# An antibody against a strand and helix of an anti-sigma factor antagonist

A glutamate on a helix, met by a pair of antibody tyrosines, was the most distinctive residue of this site. The target was an anti-sigma factor antagonist from Actinoplanes, and the binder was an antibody Fv. All structures and effects on binding described here were inferred by computation rather than observed.

Target sequence: MSLQYRIERDASTVTVAPEGDVSLETVDVLREVLRSTVDAPNTDRIDVDMSGVTFLDSSGIGVLVAAQRAAAGRGISLMLREPTAMVRMVLQISNLEEILVRETVDD

Starting design: VH: EVQLVQSGAEVKKPGSSVKVSCKASGGTFRDYAISWVRQAPGQGLEWMGVIHPSSGRTNYAQKFQGRVTITADESTSTAYMELSSLRSEDTAVYYCARGTREFRSNDKIHYWGQGTLVTVSS VL: NFMLTQPHSVSESPGKTVTISCTRSSGNVKYYPIQWYQQRPGSAPTTVIYDSSNRLSGVPDRFSGSIDSSSNSASLTISGLKTEDEADYYCQSLDVDYFDLVFGGGTKLTVL

Structure prediction before any mutation:
């Protein structure tokens, strides 16, 4: 029914960590939380922790791309990290891995 | 079992400072954000701020910015809240609070300390 | 950035069902989880509901949480009321803009 997520701020970095399936039925929650995070003051970086995402479809991809573009328009770096093997494969097939995914060892 | 044990009640004069401690037992101290919440007599709950013990980073409610300092000591598993420039309206019970293992962030509370009454009077 | 509004008090008889409302002033409640805390007189609060509908371990199943997107509210429902349920109840949500915890004003439940 609804997507659960963990969210926290450390200085100017916000981490959003969705849990479970990101699909048409659940994606509205992720869209709204990311929109609110992009709009939050004093934010330079948004990490989307994908380690708890078990399924990702085209609606979820669309939300992530739209959020990244909105963030870039405000000078905010939005990137995915820790994708599962399934999520990484979906991103690779969509030619989005290099655009969206951040290596874990980053200052 | 997680327990948050706070320091005892204090009576303070206006203009002074108070520092309340919150010793955590059970679980791994550095992994969990510690929030501070206060409650004036007969009033509701009011969030003051949070610390992430692993990084030492804090976030304070705007109302308390400049007057509150929250710290943590990993070696003693203890968080502290210091409130300066005390006024009579700062008379309240002060609680420390912590999330769960699943939700280590500062958006939810699972465990509450017993509370520390701070009375500010002349 | 937003407020959570609760009724000041509610009352109901033992064995009956009561519902305590929590209305969010902006941003839809379906996107932003609501927590519920119980505070008996003279005691520290305890957590009863997290993420709008999940009971914390050890909380009786007669406590339930729900949301209603059309009225933009969350509800705490207590069935089979017992005298020990007499307490103040607070709802809470995170303000994503400022990362502070926003509490409702509290509801005093009287069990008559």
């Amino acid at each position: 029914m609804s997507l659960q997520y963990r969210i926290e701020r450390d200085a100017s970095t916000v981490t959003v960590a969705p849990e479970g399936d990101v699909s048409l039925e659940t994606v509205d929650v992720l869209r709204e939380v990311l929109r609110s995070t992009v709009d939050a003051p004093n934010t330079d970086r948004i990490d989307v922790d994908m380690s708890g995402v078990t399924f990702l479809d085209s609606s979820g991809i669309g939300v992530l791309v739209a959020a990244q573009r909105a963030a870039a328009g405000r000078g905010i770096s939005l990137m995915l990290r820790e994708p599962t093997a399934m999520v990484r494969m979906v991103l690779q097939i969509s030619n989005l891995e290099e655009i969206l995914v951040r290596e874990t060892v980053d200052d | 079992e997680v327990q948050l044990v706070q320091s005892g009640a204090e009576v303070k004069k206006p203009g002074s400072s108070v520092k309340v401690s919150c010793k955590a037992s059970g679980g791994t101290f550095r992994d969990y954000a510690i929030s501070w919440v206060r409650q004036a007599p007969g009033q509701g709950l009011e969030w003051m701020g949070v610390i992430h013990p692993s990084s030492g980073r804090t976030n304070y409610a705007q109302k308390f910015q400049g007057r509150v300092t929250i710290t943590a000591d990993e070696s003693t598993s203890t968080a502290y809240m210091e409130l300066s420039s005390l006024r009579s309206e700062d008379t309240a019970v002060y609680y420390c609070a912590r999330g769960t293992r699943e939700f280590r962030s500062n958006d939810k509370i699972h465990y509450w300390g017993q509370g520390t009454l701070v009375t500010v009077s002349s | 950035n937003f407020m959570l509004t609760q009724p000041h008090s509610v009352s109901e008889s033992p064995g009956k069902t009561v519902t305590i409302s929590c209305t969010r002033s902006s941003g839809n409640v379906k996107y932003y989880p609501i927590q519920w805390y119980q505070q008996r007189p003279g005691s520290a609060p305890t957590t009863v509901i997290y993420d709008s509908s999940n009971r914390l371990s050890g909380v009786p199943d007669r406590f339930s949480g729900s949301i209603d997107s059309s009225s933009n509210s969350a509800s705490l429902t207590i069935s089979g009321l017992k005298t020990e349920d007499e307490a103040d109840y607070y709802c809470q949500s995170l303000d994503v803009d400022y990362f502070d915890l926003v509490f409702g004003g509290g509801t005093k439940l009287t069990v008559l």

Binder residues are marked heavy or light, and all others belong to the target. Numbering is sequential along each chain.

At the start, light Tyr32 hydrogen-bonded to that glutamate, Glu32. Light Tyr31 lay against Asp28, Val29 and Glu32, while its backbone hydrogen-bonded to Tyr5 on a nearby strand. Along that strand, heavy Ser105 bonded to the Ile7 backbone and touched Glu8, and light Phe99 covered Ile7, Glu8, Arg9 and Val14. Light Val96 met Ile7 and Ser36, and heavy Arg57 rested on Asp10 and Ala11.

## The helix face and its neighboring strand

In trial 1, with light Tyr31→Met and light Asp97→Trp present, predicted binding was diminished. Light Asp97 had only grazed Ser36, Ala40 and Pro41. The variant could not be placed reliably, but losing a flat ring at the helix or adding bulk near that loop may have hurt.

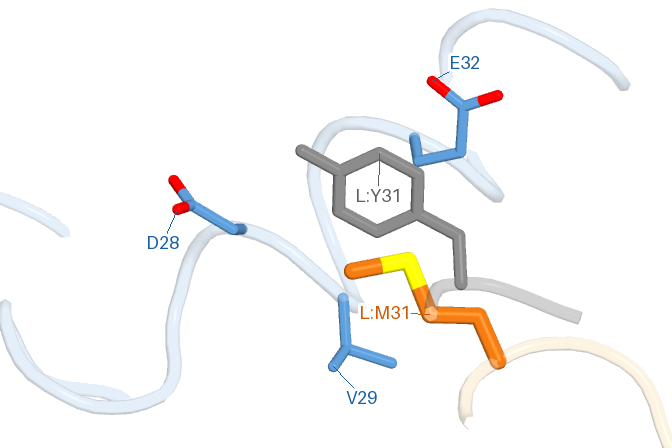
Light Tyr31→Met beside Asp28, Val29 and Glu32, with the old side chain gray, the new one orange and target residues blue. Dashes in these pictures mark polar contacts in a single prediction; a bond that most other predictions lack is treated as absent in the text.

Trial 2 modeled light Tyr32→Lys with light Phe99→Glu, which appeared to impair binding greatly. No dependable pose emerged. Lysine could in principle pair with Glu32, but both aromatic rings were gone, and the new glutamate may have been repelled by Glu8.

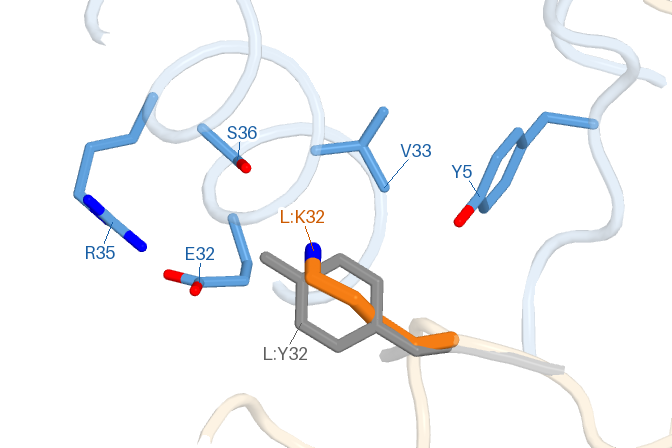
Light Tyr32→Lys, overlaid on the earlier pose, near Tyr5, Glu32 and Ser36.

Trial 3 paired heavy Asp107→Ile with light Tyr31→Arg, and the predicted outcome was a large loss of affinity. The aspartate had brushed Ile7, and the new contacts were uncertain. Any hydrophobic benefit there may have been outweighed by losing the tyrosine at the helix.

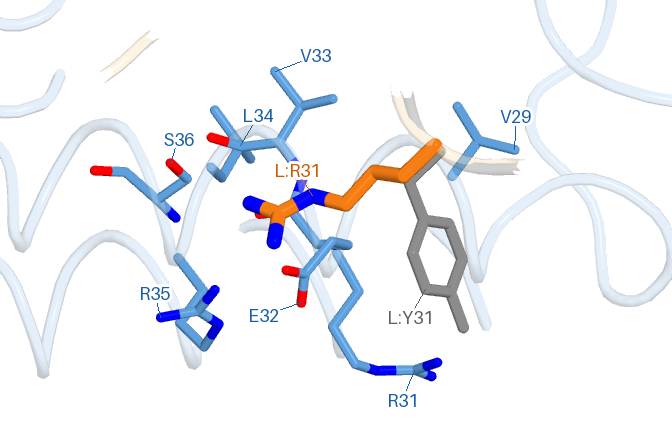
Light Tyr31→Arg, overlaid on the earlier pose, near Val29, Glu32 and Val33.

Trial 4 considered light Tyr31→Arg with light Asp97→Trp: relative to the best design so far, computed affinity fell sharply. Its geometry was unresolved, but it differed from trial 1 only at light position 31. Arginine thus seemed less suitable than methionine despite the nearby acids, perhaps because Val29 favored a nonpolar neighbor.

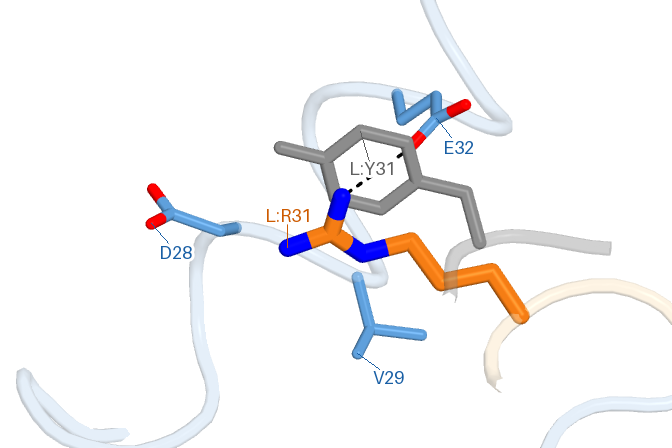
Light Tyr31→Arg beside Asp28, Val29 and Glu32.

With light Lys30→Leu and light Tyr31→Gly in trial 5, predicted binding was much diminished. The lysine had made only glancing contact with Val29. No trustworthy complex was obtained, but glycine offers no side chain to cover the helix and may also have loosened the binder's loop.

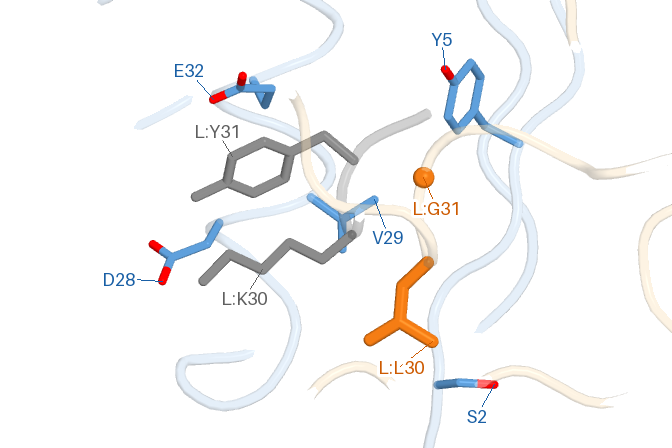
Light Tyr31→Gly and light Lys30→Leu near Tyr5, Asp28, Val29 and Glu32.

Trial 6 modeled heavy Ser105→Arg with light Phe99→Gln, which appeared to impair binding severely. Both original residues had lain against the strand, and their replacements could not be located with confidence. Arginine may have crowded the serine's place beside Ile7, while glutamine offered less nonpolar surface.

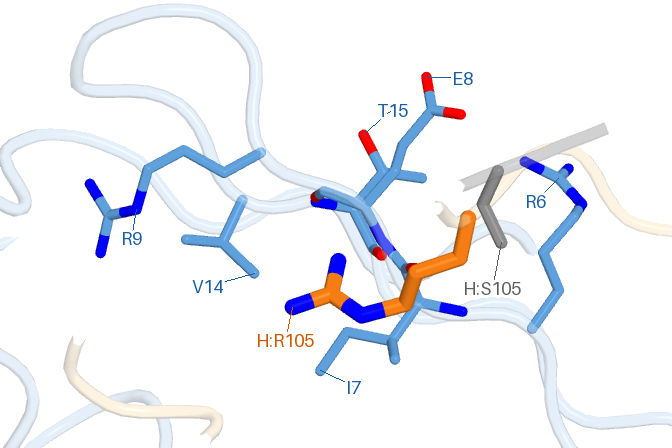
Heavy Ser105→Arg, overlaid on the earlier pose, near Arg6, Ile7 and Glu8.

For trial 7, heavy Arg57→Glu with light Tyr31→Arg, the prediction was a large loss of affinity. The binding mode was unclear. An acid beside Asp10 could have been repelled, but the other variants carrying light Arg31 had also fared very poorly, so the glutamate's share was unknown.

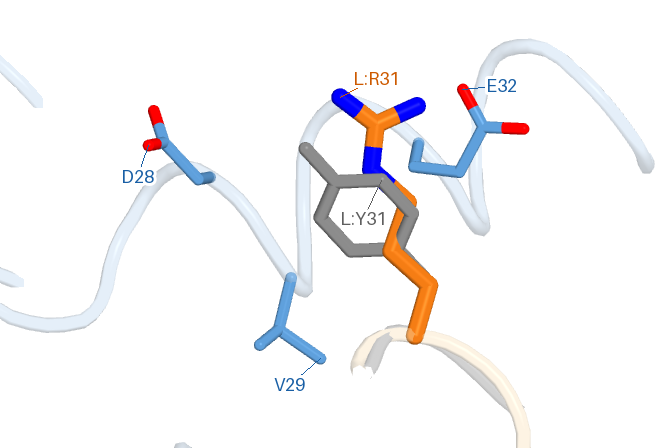
Light Tyr31→Arg, overlaid on the earlier pose, beside Asp28, Val29 and Glu32.

Trial 8 took light Tyr32→His with light Phe99→Gln, and expected affinity fell far below that of the best design so far. No reliable structure was available to explain this. The shorter histidine may have failed to reach Glu32, and glutamine may have suited the surface around Ile7 poorly.

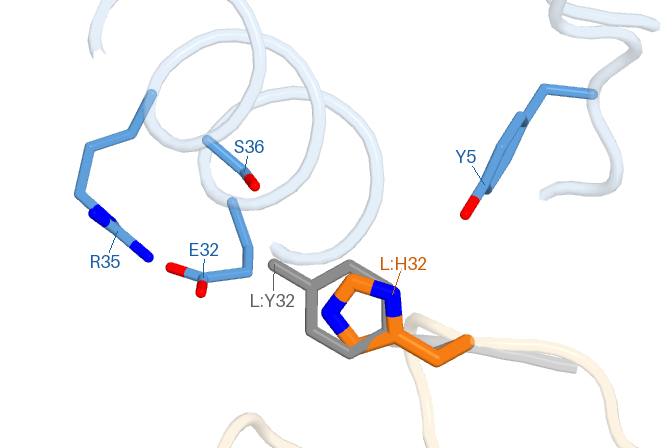
Light Tyr32→His, overlaid on the earlier pose, near Tyr5, Glu32, Arg35 and Ser36.

In the presence of heavy Ser105→Ile and heavy Asp107→Met, in trial 9, modeled binding was greatly diminished. Both polar residues had sat near Ile7. The new arrangement was uncertain, but an exposed strand backbone may have needed a hydrogen-bonding partner more than hydrophobic bulk.

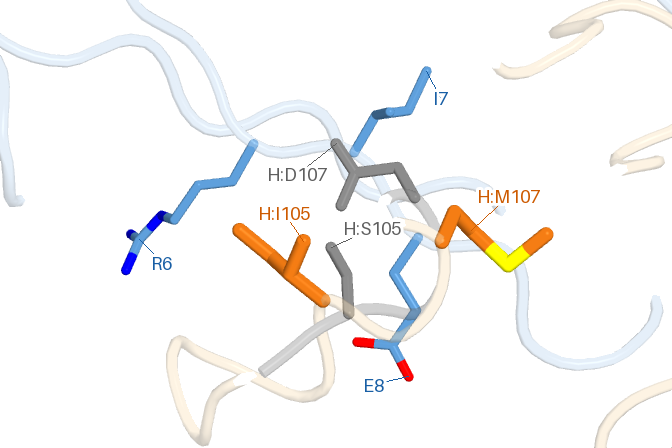
Heavy Ser105→Ile and heavy Asp107→Met beside Arg6, Ile7 and Glu8.

## CDR-L3, CDR-H3 and the end of the helix

Trial 10 modeled heavy Asn106→Leu with light Asp97→Arg, which appeared to enhance binding. Neither residue at heavy position 106 held a steady contact. Light Arg97 kept the aspartate's faint contacts and also brushed Arg9 and Asp39, and the pose shifted. A positive charge near Asp39 plausibly helped, although neither substitution was tested alone. Both were carried forward.

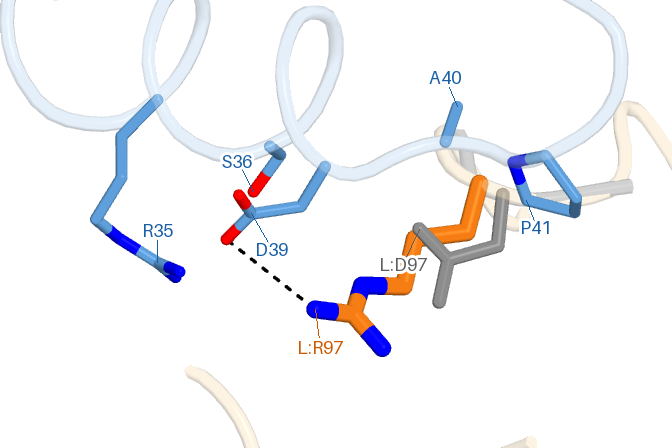
Light Asp97→Arg near Ser36, Asp39, Ala40 and Pro41.

Trial 11 combined the reversion heavy Leu106→Asn with light Phe99→Ala, and the predicted outcome was a gain of affinity. Of the phenylalanine's partners, alanine kept only Arg9, and the pose shifted again. Heavy Asn106 now hydrogen-bonded to the Ile7 backbone, while heavy His52 settled against Glu8, heavy Ser105 against Arg6 and light Leu94 against Ile7.

In exchange, hydrogen bonds from heavy His52 to the Arg9 backbone and from heavy Ser55 to Asp10 disappeared, as did the contact of heavy Arg57 with Ala11. Removing the ring may have let the strand seat differently against both chains. This variant became the best design so far.

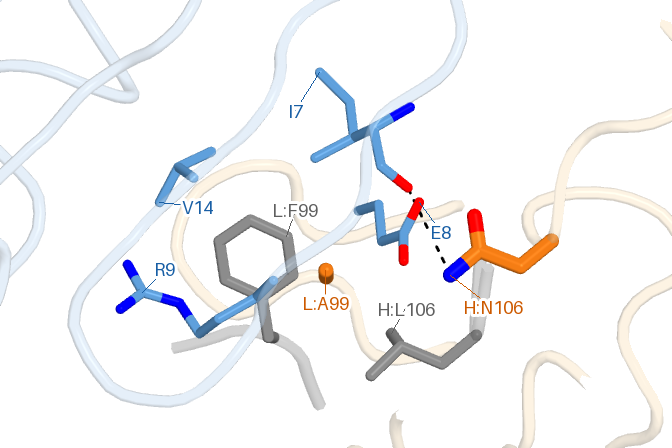
Light Phe99→Ala and heavy Leu106→Asn near Ile7, Glu8, Arg9 and Val14.

## The rim of the interface

Trial 12 considered light Gly27→Tyr with light Tyr98→Phe: against the best design so far, computed affinity was much lower. The glycine had skimmed Glu32, and the tyrosine had leaned on Pro41. The variant had no convincing placement, so crowding in CDR-L1 and loss of the hydroxyl both remained possible causes.

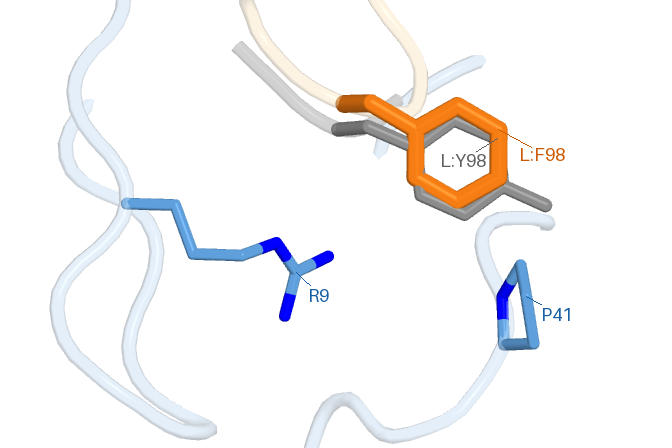
Light Tyr98→Phe near Arg9 and Pro41.

With heavy Ser55→Asp and heavy Asn59→Asp in trial 13, predicted binding was strongly diminished. Heavy Asp55 lost the serine's slight contact with Glu8, while heavy Asp59 pressed more closely on Arg9. Heavy Arg57 lost the salt bridge it had by then formed with Asp10. The added negative charge probably suited this acidic stretch poorly.

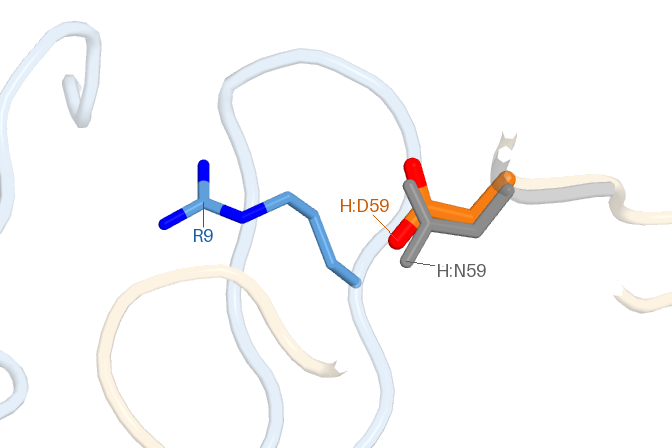
Heavy Asn59→Asp beside Arg9.

Trial 14 modeled heavy Arg57→Asn with light Tyr31→Thr, which appeared to impair binding. Heavy Asn57 still touched Asp10 and hydrogen-bonded to Glu8, but the salt bridge was gone. Light Thr31 lost Asp28, kept the tyrosine's other contacts and added a hydrogen bond to Glu32. The backbone of light Asn28 also bonded to Glu32, while light Tyr32 switched its bond from Glu32 to Ser36. The new bonds apparently did not repay the lost charge pair and ring.

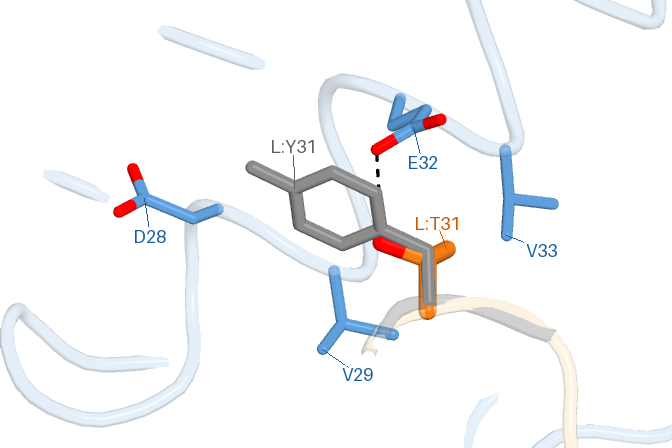
Light Tyr31→Thr beside Asp28, Val29, Glu32 and Val33.

For trial 15, heavy Arg57→Tyr with light Arg97→Trp, the prediction was a large loss of affinity. Heavy Arg57 had paired with Asp10, while light Arg97 had made a backbone hydrogen bond to Arg9 and rested on Ala40. The new contacts could not be established, but removing both positive charges probably weakened attraction to this acidic surface.

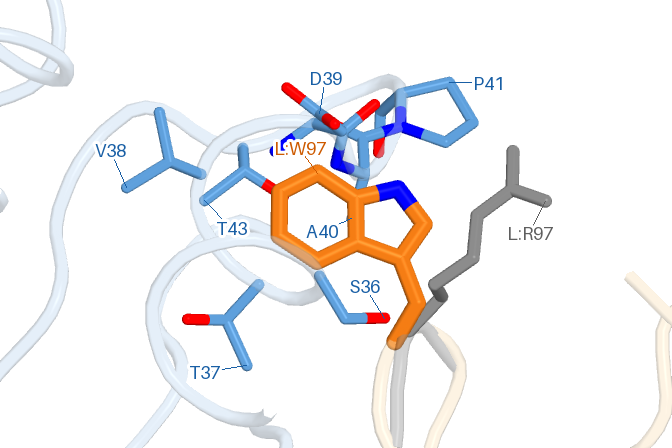
Light Arg97→Trp, overlaid on the earlier pose, near Ser36, Asp39, Ala40 and Pro41.

## The whole interface

The best design overall came from trial 11 and had a confidently modeled interface. It differed from the start only by light Asp97→Arg and light Phe99→Ala, and was predicted to bind far better.

Final design: VH: EVQLVQSGAEVKKPGSSVKVSCKASGGTFRDYAISWVRQAPGQGLEWMGVIHPSSGRTNYAQKFQGRVTITADESTSTAYMELSSLRSEDTAVYYCARGTREFRSNDKIHYWGQGTLVTVSS VL: NFMLTQPHSVSESPGKTVTISCTRSSGNVKYYPIQWYQQRPGSAPTTVIYDSSNRLSGVPDRFSGSIDSSSNSASLTISGLKTEDEADYYCQSLDVRYADLVFGGGTKLTVL

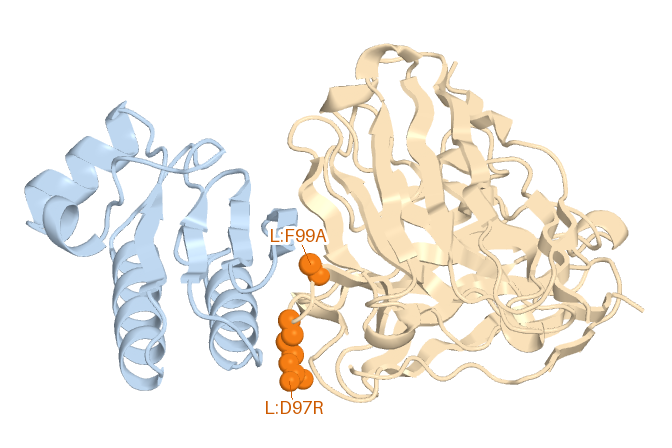
The final complex, with the target pale blue, the binder pale orange and the side chains that differ from the start as orange spheres.

At the helix, the predictions favored tyrosines at light positions 31 and 32, covering Val29 and bonding to Glu32. At the strand, they favored compact polar residues at heavy positions 105 and 106, nonpolar light Leu94 and light Val96 against Ile7, and a small alanine at light position 99. At the rim, they favored heavy Arg57 paired with Asp10, light Arg97 beside Ala40, and light Tyr98 on Pro41.

They disfavored variants that replaced either CDR-L1 tyrosine, enlarged heavy Ser105, put glutamate or glutamine at light position 99, or added acids to CDR-H2. Because substitutions came in pairs, these preferences were firmer for the combinations than for any single residue.